Mutating a nanobody against an ABM domain-containing protein

Target, an ABM domain-containing protein from an Acidimicrobiaceae bacterium: MRFIQIIESEGDATQELADVQGYAEMARGDDTVKVERVTVCSDRNRPGVVVSIAEFASWESAKQNDEHEITQEASEAAPDGTTYRDLDVHGVVEIGD

Starting binder, a nanobody (VHH) of 119 residues: QVQLVESGGGLVQAGGSLRLSCAASGSDIGYAIMGWYRQAPGKQRELVAAIFVRGMKIYADSVKGRFTISRDNAKNTVYLQMNSLKPGDTAVYYCNLGEYSEDGSADYWGQGTQVTVSS

Modelled complex:
């Protein structure tokens, strides 16, 4: 079952995206890095709020990724008030036409 | 044009300390991922430490607890404090400035500064 973590923090989405891109480059070719996609968003209704959506193959993969040094450092550097929502994906329905 | 100038290298006795500096021009380091890399003869260049735009810091396992990366955005300079130096830390140390955006990425490198740790 696929797994999604939603991360909400104070910040600037452009700066967060730059850091995610740098992280992705450092992680290229590293099988111990389990995150598959990170979508970085600004919150249209709350200026100064960044919402990141991290996707994993499973909850177990996300737990393995939590043990990675870069993930631990990112968590330690997170602004006060950062929140996390852990979501199991039950399916995706495409709305066509 | 982006230029990076490292300084602070030299010869030091094992157990000693050095502080490396990297002065940047042509780019604002406050919007870049700054890193220190090292390369010993016959070995691949390896990451030593990096500091991200939002302040996250990462370190190679071999230097964790002994080295500290920091930056002074007003001086456009990044530092590497190296304590408890070991002969295995002997290498040329390079400063890296990484710019990342939706349009792609660009890396800039300094000329390197030699660090030699004697037994």

The site was largely helical. It comprised target residues from T14 to M26 and from E69 to A77, bordered by the strand and loop at S9 to D12 and by P79. In the starting design, binder CDR2 residues F52, V53 and R54 gathered around target D19, while M56 reached the second helical stretch. Binder I33 in CDR1 lay against target G22, Y100 and S101 in CDR3 met target Q21, and framework K64 formed salt bridges with target E69 and E73. Numbering is sequential along each chain, with no antibody scheme applied.

All structures and binding outcomes here were computed, and none was measured. Every mutation was in the binder, and each mutant was built on and compared with the best design so far, called the reference.

1. With Y31T, predicted binding went up. The CDR1 tyrosine had only grazed target Q15, and the smaller threonine made no lasting contact with the target. The large ring was evidently dispensable, although the contacts did not explain the gain. This mutant became the reference.

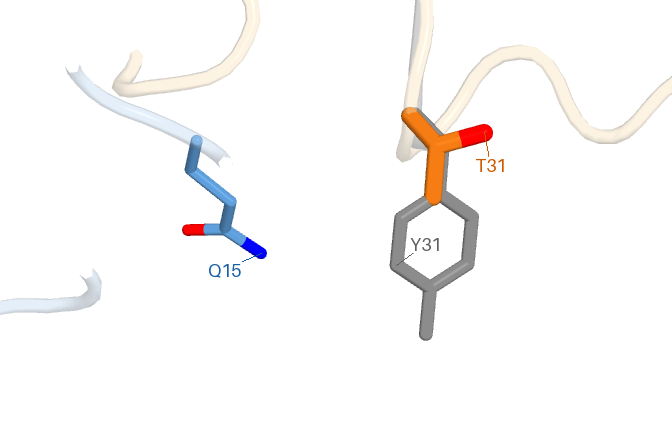
Y31T beside target Q15, with the old side chain in gray, the new one in orange and target residues in blue. Each close-up shows one of several predicted models, with close polar atoms joined by dashes; some don't hold up in repeat predictions, and the text doesn't count them.

2. The Y100A mutant lost predicted affinity. The CDR3 tyrosine had covered target A18, Q21 and G22, whereas alanine just brushed Q21. Alanine and glycine leave a shallow patch on a helix that suits a flat ring, and a methyl group was probably too small to cover it. Y100 was retained.

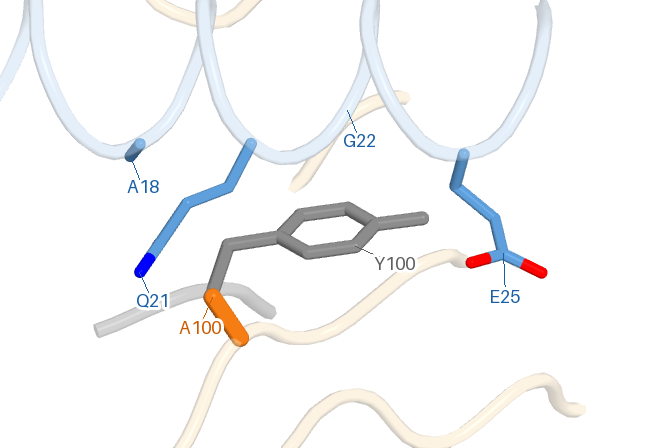
Y100A with target A18, Q21, G22 and E25.

3. V53N + R54Y + M56V was thought to leave the binder far less able to bind, and the complex could not be modelled reliably. In the reference, binder V53 and R54 both lay against target Q15 and made backbone hydrogen bonds to D19. R54 also formed a salt bridge with target E16 and a hydrogen bond to the E10 backbone, while binder M56 rested on E73, A74 and A77. Losing a positive charge beside this acidic patch was a plausible cause, but the three CDR2 mutations could not be separated. None was kept.

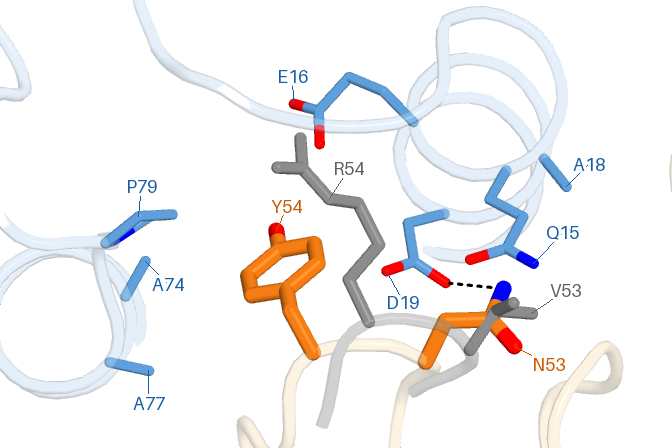
V53N and R54Y near target Q15, E16 and D19.

4. I33P was expected to lower affinity sharply, and no dependable binding mode emerged. In this reference the isoleucine made only light contact with target A18, D19, G22 and M26. Proline restricts the backbone and lacks an amide hydrogen, so it may have distorted the end of CDR1. I33 stayed.

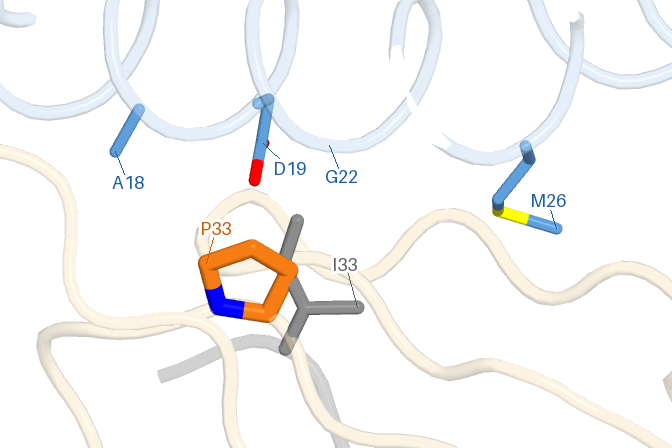
I33P facing target A18, D19, G22 and M26.

5. With S101T, predicted binding stayed about level. The CDR3 serine had made a backbone hydrogen bond to target Q21, which threonine merely skimmed. That bond therefore seemed to contribute little. The reference was unchanged.

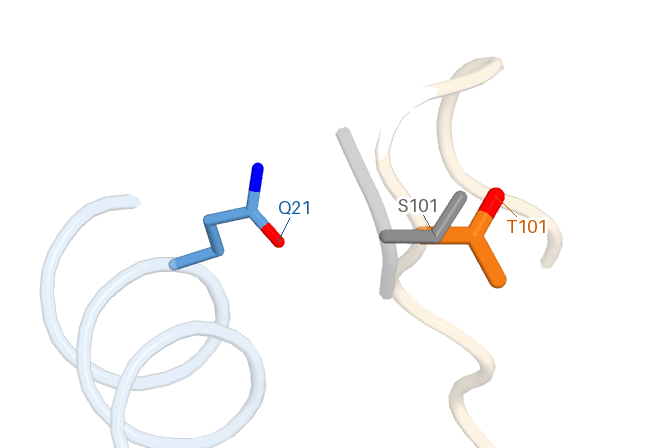
S101T beside target Q21.

6. The M56A + K57T + G98K mutant gained predicted affinity. Binder A56 kept the methionine's contact with target E73 but gave up A74 and A77, and T57 grazed E73 as the lysine had. In CDR3, K98 came lightly against target E25, which the glycine had not reached. Elsewhere, binder F52 gained contact with target G22, I58 settled against M26, and Y100 formed a hydrogen bond to E25. A shorter residue at 56 may have let the binder sit closer, and lysine suited the acidic surface, but neither effect was isolated. All three mutations were carried forward.

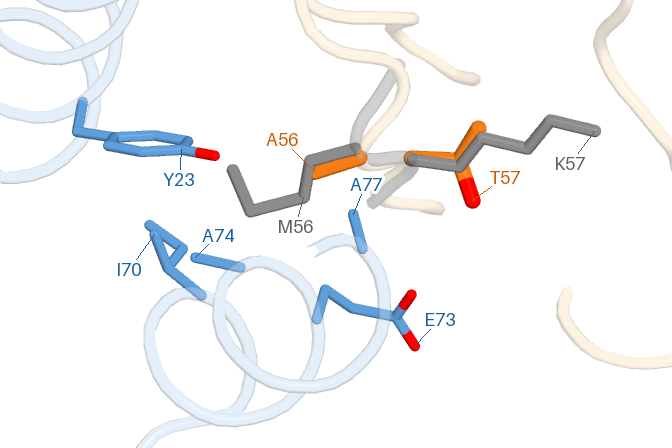
M56A and K57T near target Y23, I70, E73, A74 and A77.

7. F52V was thought to leave the binder much less able to bind, with no trustworthy placement on the target. The phenylalanine had spanned target D19, G22, Y23 and M26. Because glycine has no side chain, a ring can approach the helix closely there while touching the neighbouring tyrosine and methionine. Valine was hydrophobic too, but presumably too short to fill the space. F52 was retained.

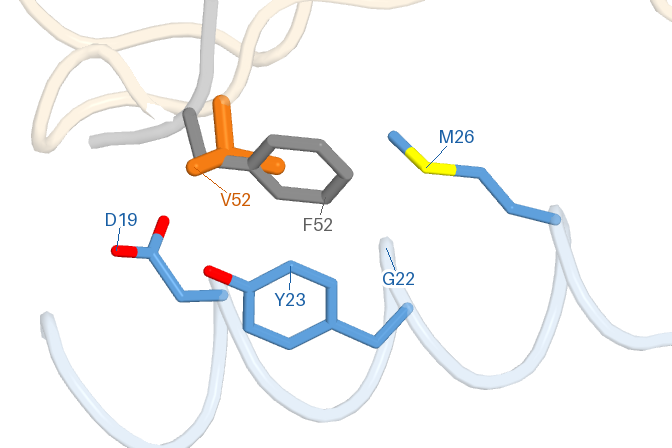
F52V with target D19, G22, Y23 and M26.

8. S105D was expected to leave affinity roughly intact. The CDR3 serine had formed a hydrogen bond to target E25, whereas aspartate made no persistent contact. Exposed hydrogen bonds compete with water and often add little, which may explain the tolerance. The mutation was not adopted.

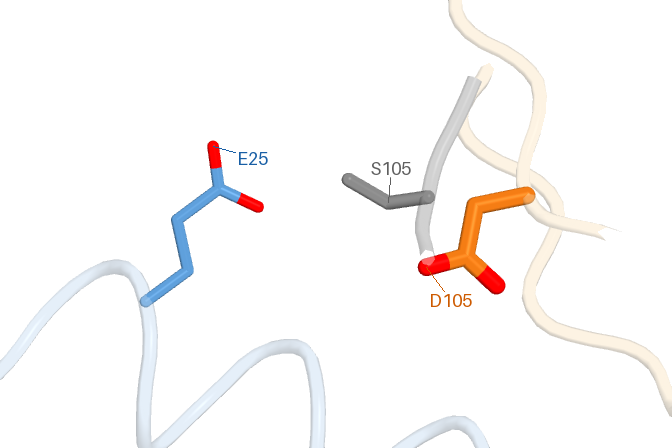
S105D near target E25.

9. With A56M + I58F + E102D, predicted binding went down. The restored binder methionine reached target I70, A74 and A77 in addition to E73. Binder F58 touched only M26, where isoleucine had touched both M26 and I70, and neither residue at 102 engaged the target. The two enlarged CDR2 side chains may have competed for room near I70, although no single mutation could be blamed. The reference stood.

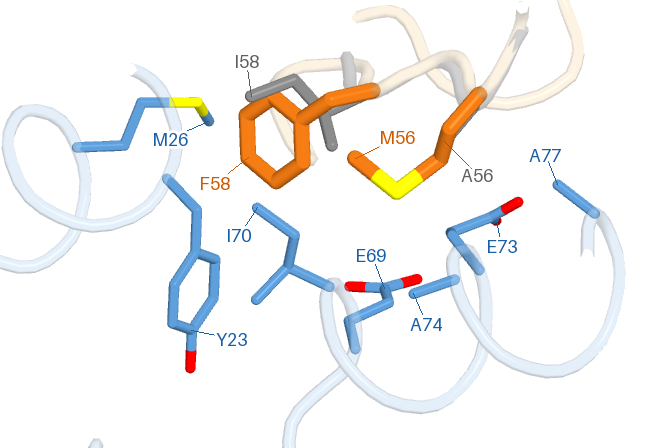
A56M and I58F among target Y23, M26, I70, E73, A74 and A77.

10. The G30A + I33Y + S101A mutant lost much of its predicted affinity. The alanines gave up faint contacts with target Q15 and Q21, respectively, while binder Y33 pressed against D19 and G22. Binder T31 gained contact with target Q15, Y37 formed a hydrogen bond to E25, and R54 reached P79. However, binder F52 lost its contact with G22, and R54 no longer lay against Q15 and E16. The bulky tyrosine may have displaced CDR2, though it was not tested alone. All three mutations were discarded.

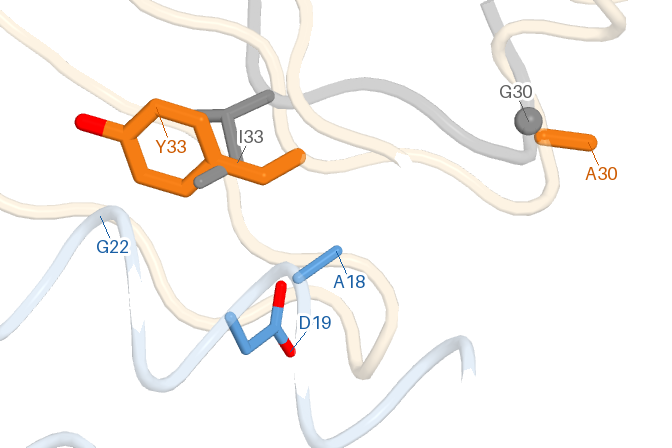
G30A and I33Y with target A18, D19 and G22.

11. T57R was thought to leave the binder about as able to bind as before. Threonine had brushed target E73, and arginine brushed both E69 and E73 without forming a salt bridge. Binder R54 also lost its contact with Q15. Simply placing a positive charge near glutamates was apparently not enough, and T57 remained.

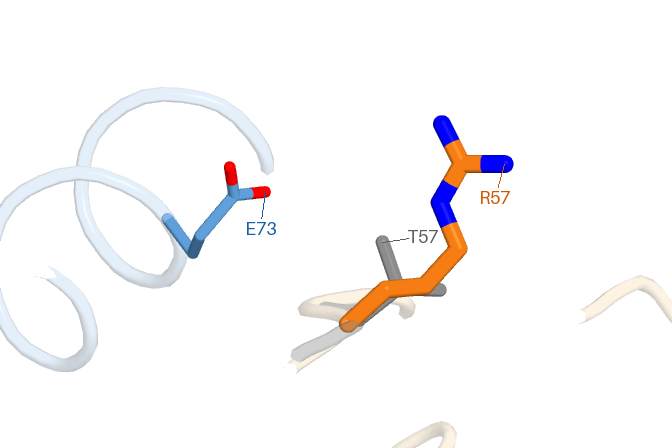
T57R beside target E73.

12. F52G + I58V + S105T was expected to reduce affinity severely, and the mutant could not be positioned with confidence. The mutations removed the ring over target D19, G22, Y23 and M26, shortened the side chain against M26 and I70, and replaced the serine bonded to E25. Since F52V alone had been similarly damaging, loss of the ring was probably sufficient. The reference was kept.

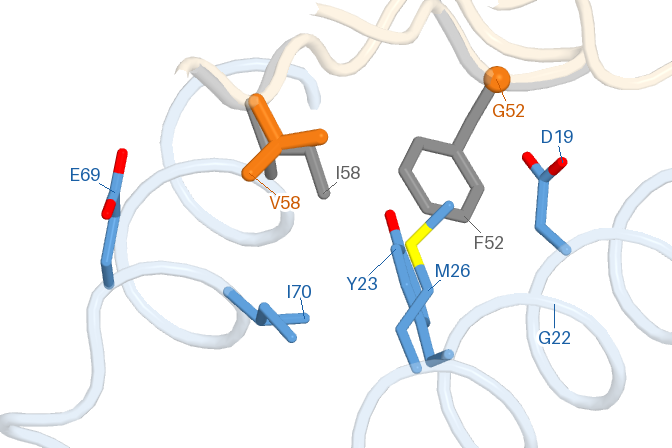
F52G and I58V, laid onto the earlier design's pose, with target D19, G22, Y23, M26, E69 and I70.

13. With I58F alone, predicted binding went up. The phenylalanine kept the isoleucine's contacts with target M26 and I70 and added Y23, E69 and E73, bridging the two helical stretches. Binder R54 meanwhile exchanged contact with Q15 for P79. The same ring had reached only M26 in mutant 9, which suggested that it needed the room left by alanine at 56, although E102D had also been present there. I58F entered the reference.

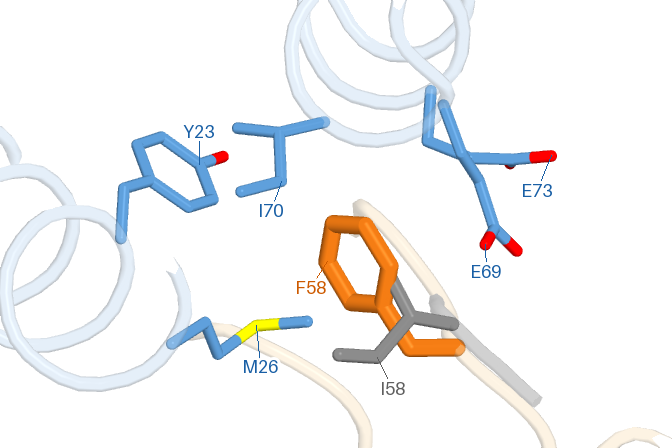
I58F with target Y23, M26, E69, I70 and E73.

14. The I29F + G30W + M34F mutant gained predicted affinity. Binder G30 had scarcely reached target Q15, but tryptophan lay against D12 and Q15, with a hydrogen bond to T14 and a backbone hydrogen bond to Q15. Binder T31 gained contact with A18, and R54 recovered Q15. Positions 29 and 34 stayed clear of the target before and after. The tryptophan, offering both a broad surface and a hydrogen-bond donor, was the likeliest contributor, but the phenylalanines could have helped by shaping CDR1. All three were carried forward.

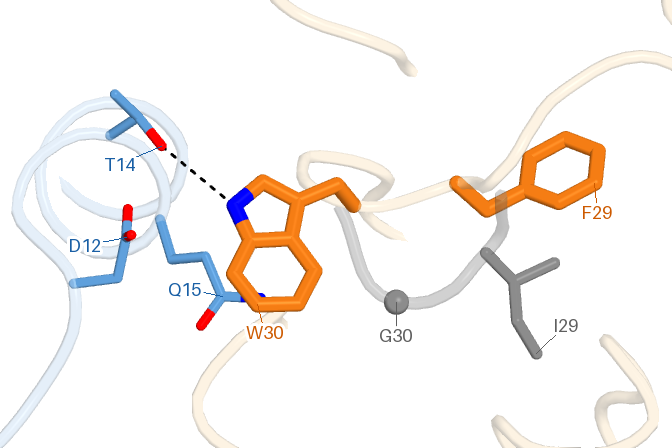
G30W and I29F near target D12, T14 and Q15, with the old binder laid onto the new pose.

15. I33F was thought to leave the binder far less able to bind. Isoleucine had lightly touched target A18, D19 and G22, whereas phenylalanine sat firmly against G22 and M26. In exchange, binder W30 lost its hydrogen bond to T14, R54 lost its bond to the E10 backbone and its packing against E16, and framework D61 approached the like-charged target E69. As with I33Y, a ring here seemed to push the binder away from better contacts. I33 was retained.

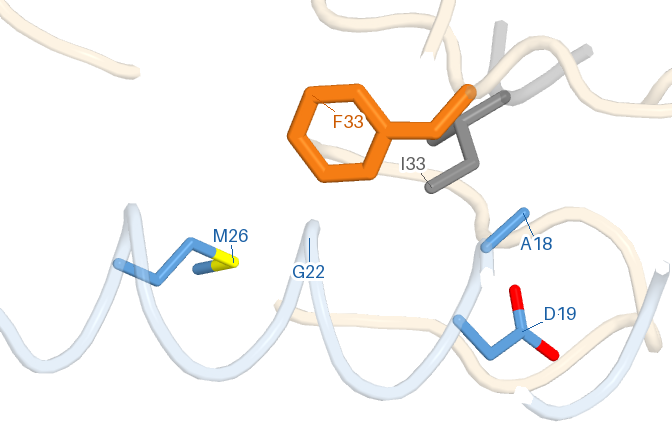
I33F facing target A18, D19, G22 and M26.

16. R54M + Y59L + Y100F was expected to lower affinity. Binder M54 kept contact with target Q15 and D19, including the backbone hydrogen bond, but lost the E16 salt bridge and the bond to E10. L59 grazed target E69 as tyrosine had, and F100 still covered A18, Q21 and G22 while joining binder K98 against E25. Binder A56 and F58 both lost Y23, F58 also lost E73, and D61 neared E69. Removal of the arginine's polar interactions was a reasonable but unisolated explanation. The reference did not change.

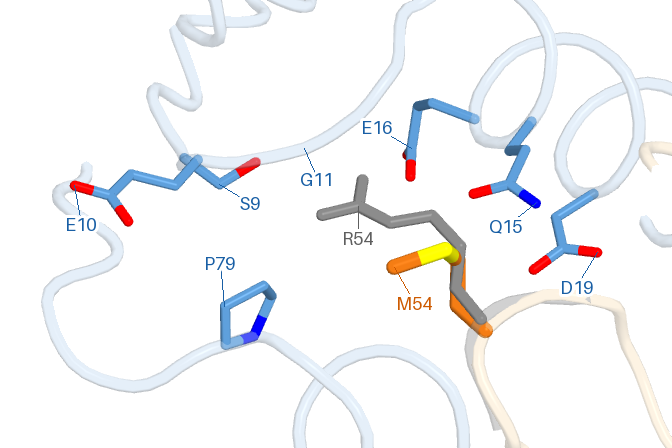
R54M with target E10, Q15, E16 and D19.

17. With F52Y + T57V + F58Y, predicted binding went down. Binder Y52 reproduced the phenylalanine's contacts, and V57 brushed target E73 much as threonine had. Binder Y58, however, kept only M26, losing Y23, E69, I70 and E73. Binder A56 also lost Y23, and D61 again approached E69. The added hydroxyl at 58 may have fitted poorly between the helices, though the other mutations could have contributed. None was adopted.

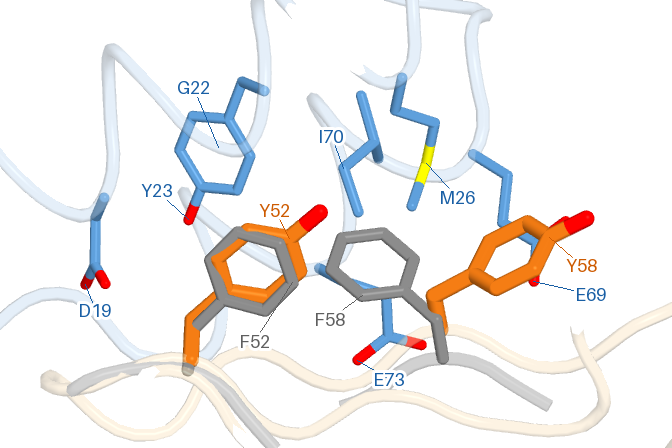
F52Y and F58Y with target D19, G22, Y23, M26, E69, I70 and E73.

The best design was mutant 14, which carried I29F + G30W + Y31T + M34F + M56A + K57T + I58F + G98K. It was predicted to bind far better than the starting design, and its interface was modelled with confidence.

Final binder: QVQLVESGGGLVQAGGSLRLSCAASGSDFWTAIFGWYRQAPGKQRELVAAIFVRGATFYADSVKGRFTISRDNAKNTVYLQMNSLKPGDTAVYYCNLKEYSEDGSADYWGQGTQVTVSS

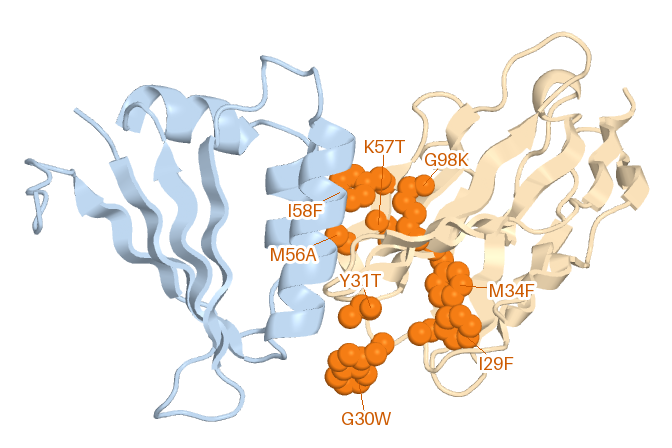
The final complex, with the target in pale blue, the binder in pale orange and side chains that differ from the start as orange spheres.

The predictions favored a binder that laid aromatic rings along the target's helices: F52 over D19, G22, Y23 and M26, F58 between Y23, M26 and I70, Y100 over A18, Q21 and G22, and W30 beside D12, T14 and Q15. They also favored polar anchors on the acidic surface, with binder R54 engaging target E10 and E16, the backbones of V53 and R54 bonding to D19, and K64 pairing with E69. Modest side chains suited the positions in between, namely threonine at binder position 31, isoleucine at 33 and, alongside F58, probably alanine at 56. Positions 57, 101 and 105 tolerated the single substitutions tried.

The models argued against shrinking binder F52 or Y100 and against proline or an aromatic ring at 33. Less directly, since the evidence came from combined mutations, they disfavored removing the charge at 54, placing tyrosine at 58, and shifting binder D61 toward target E69.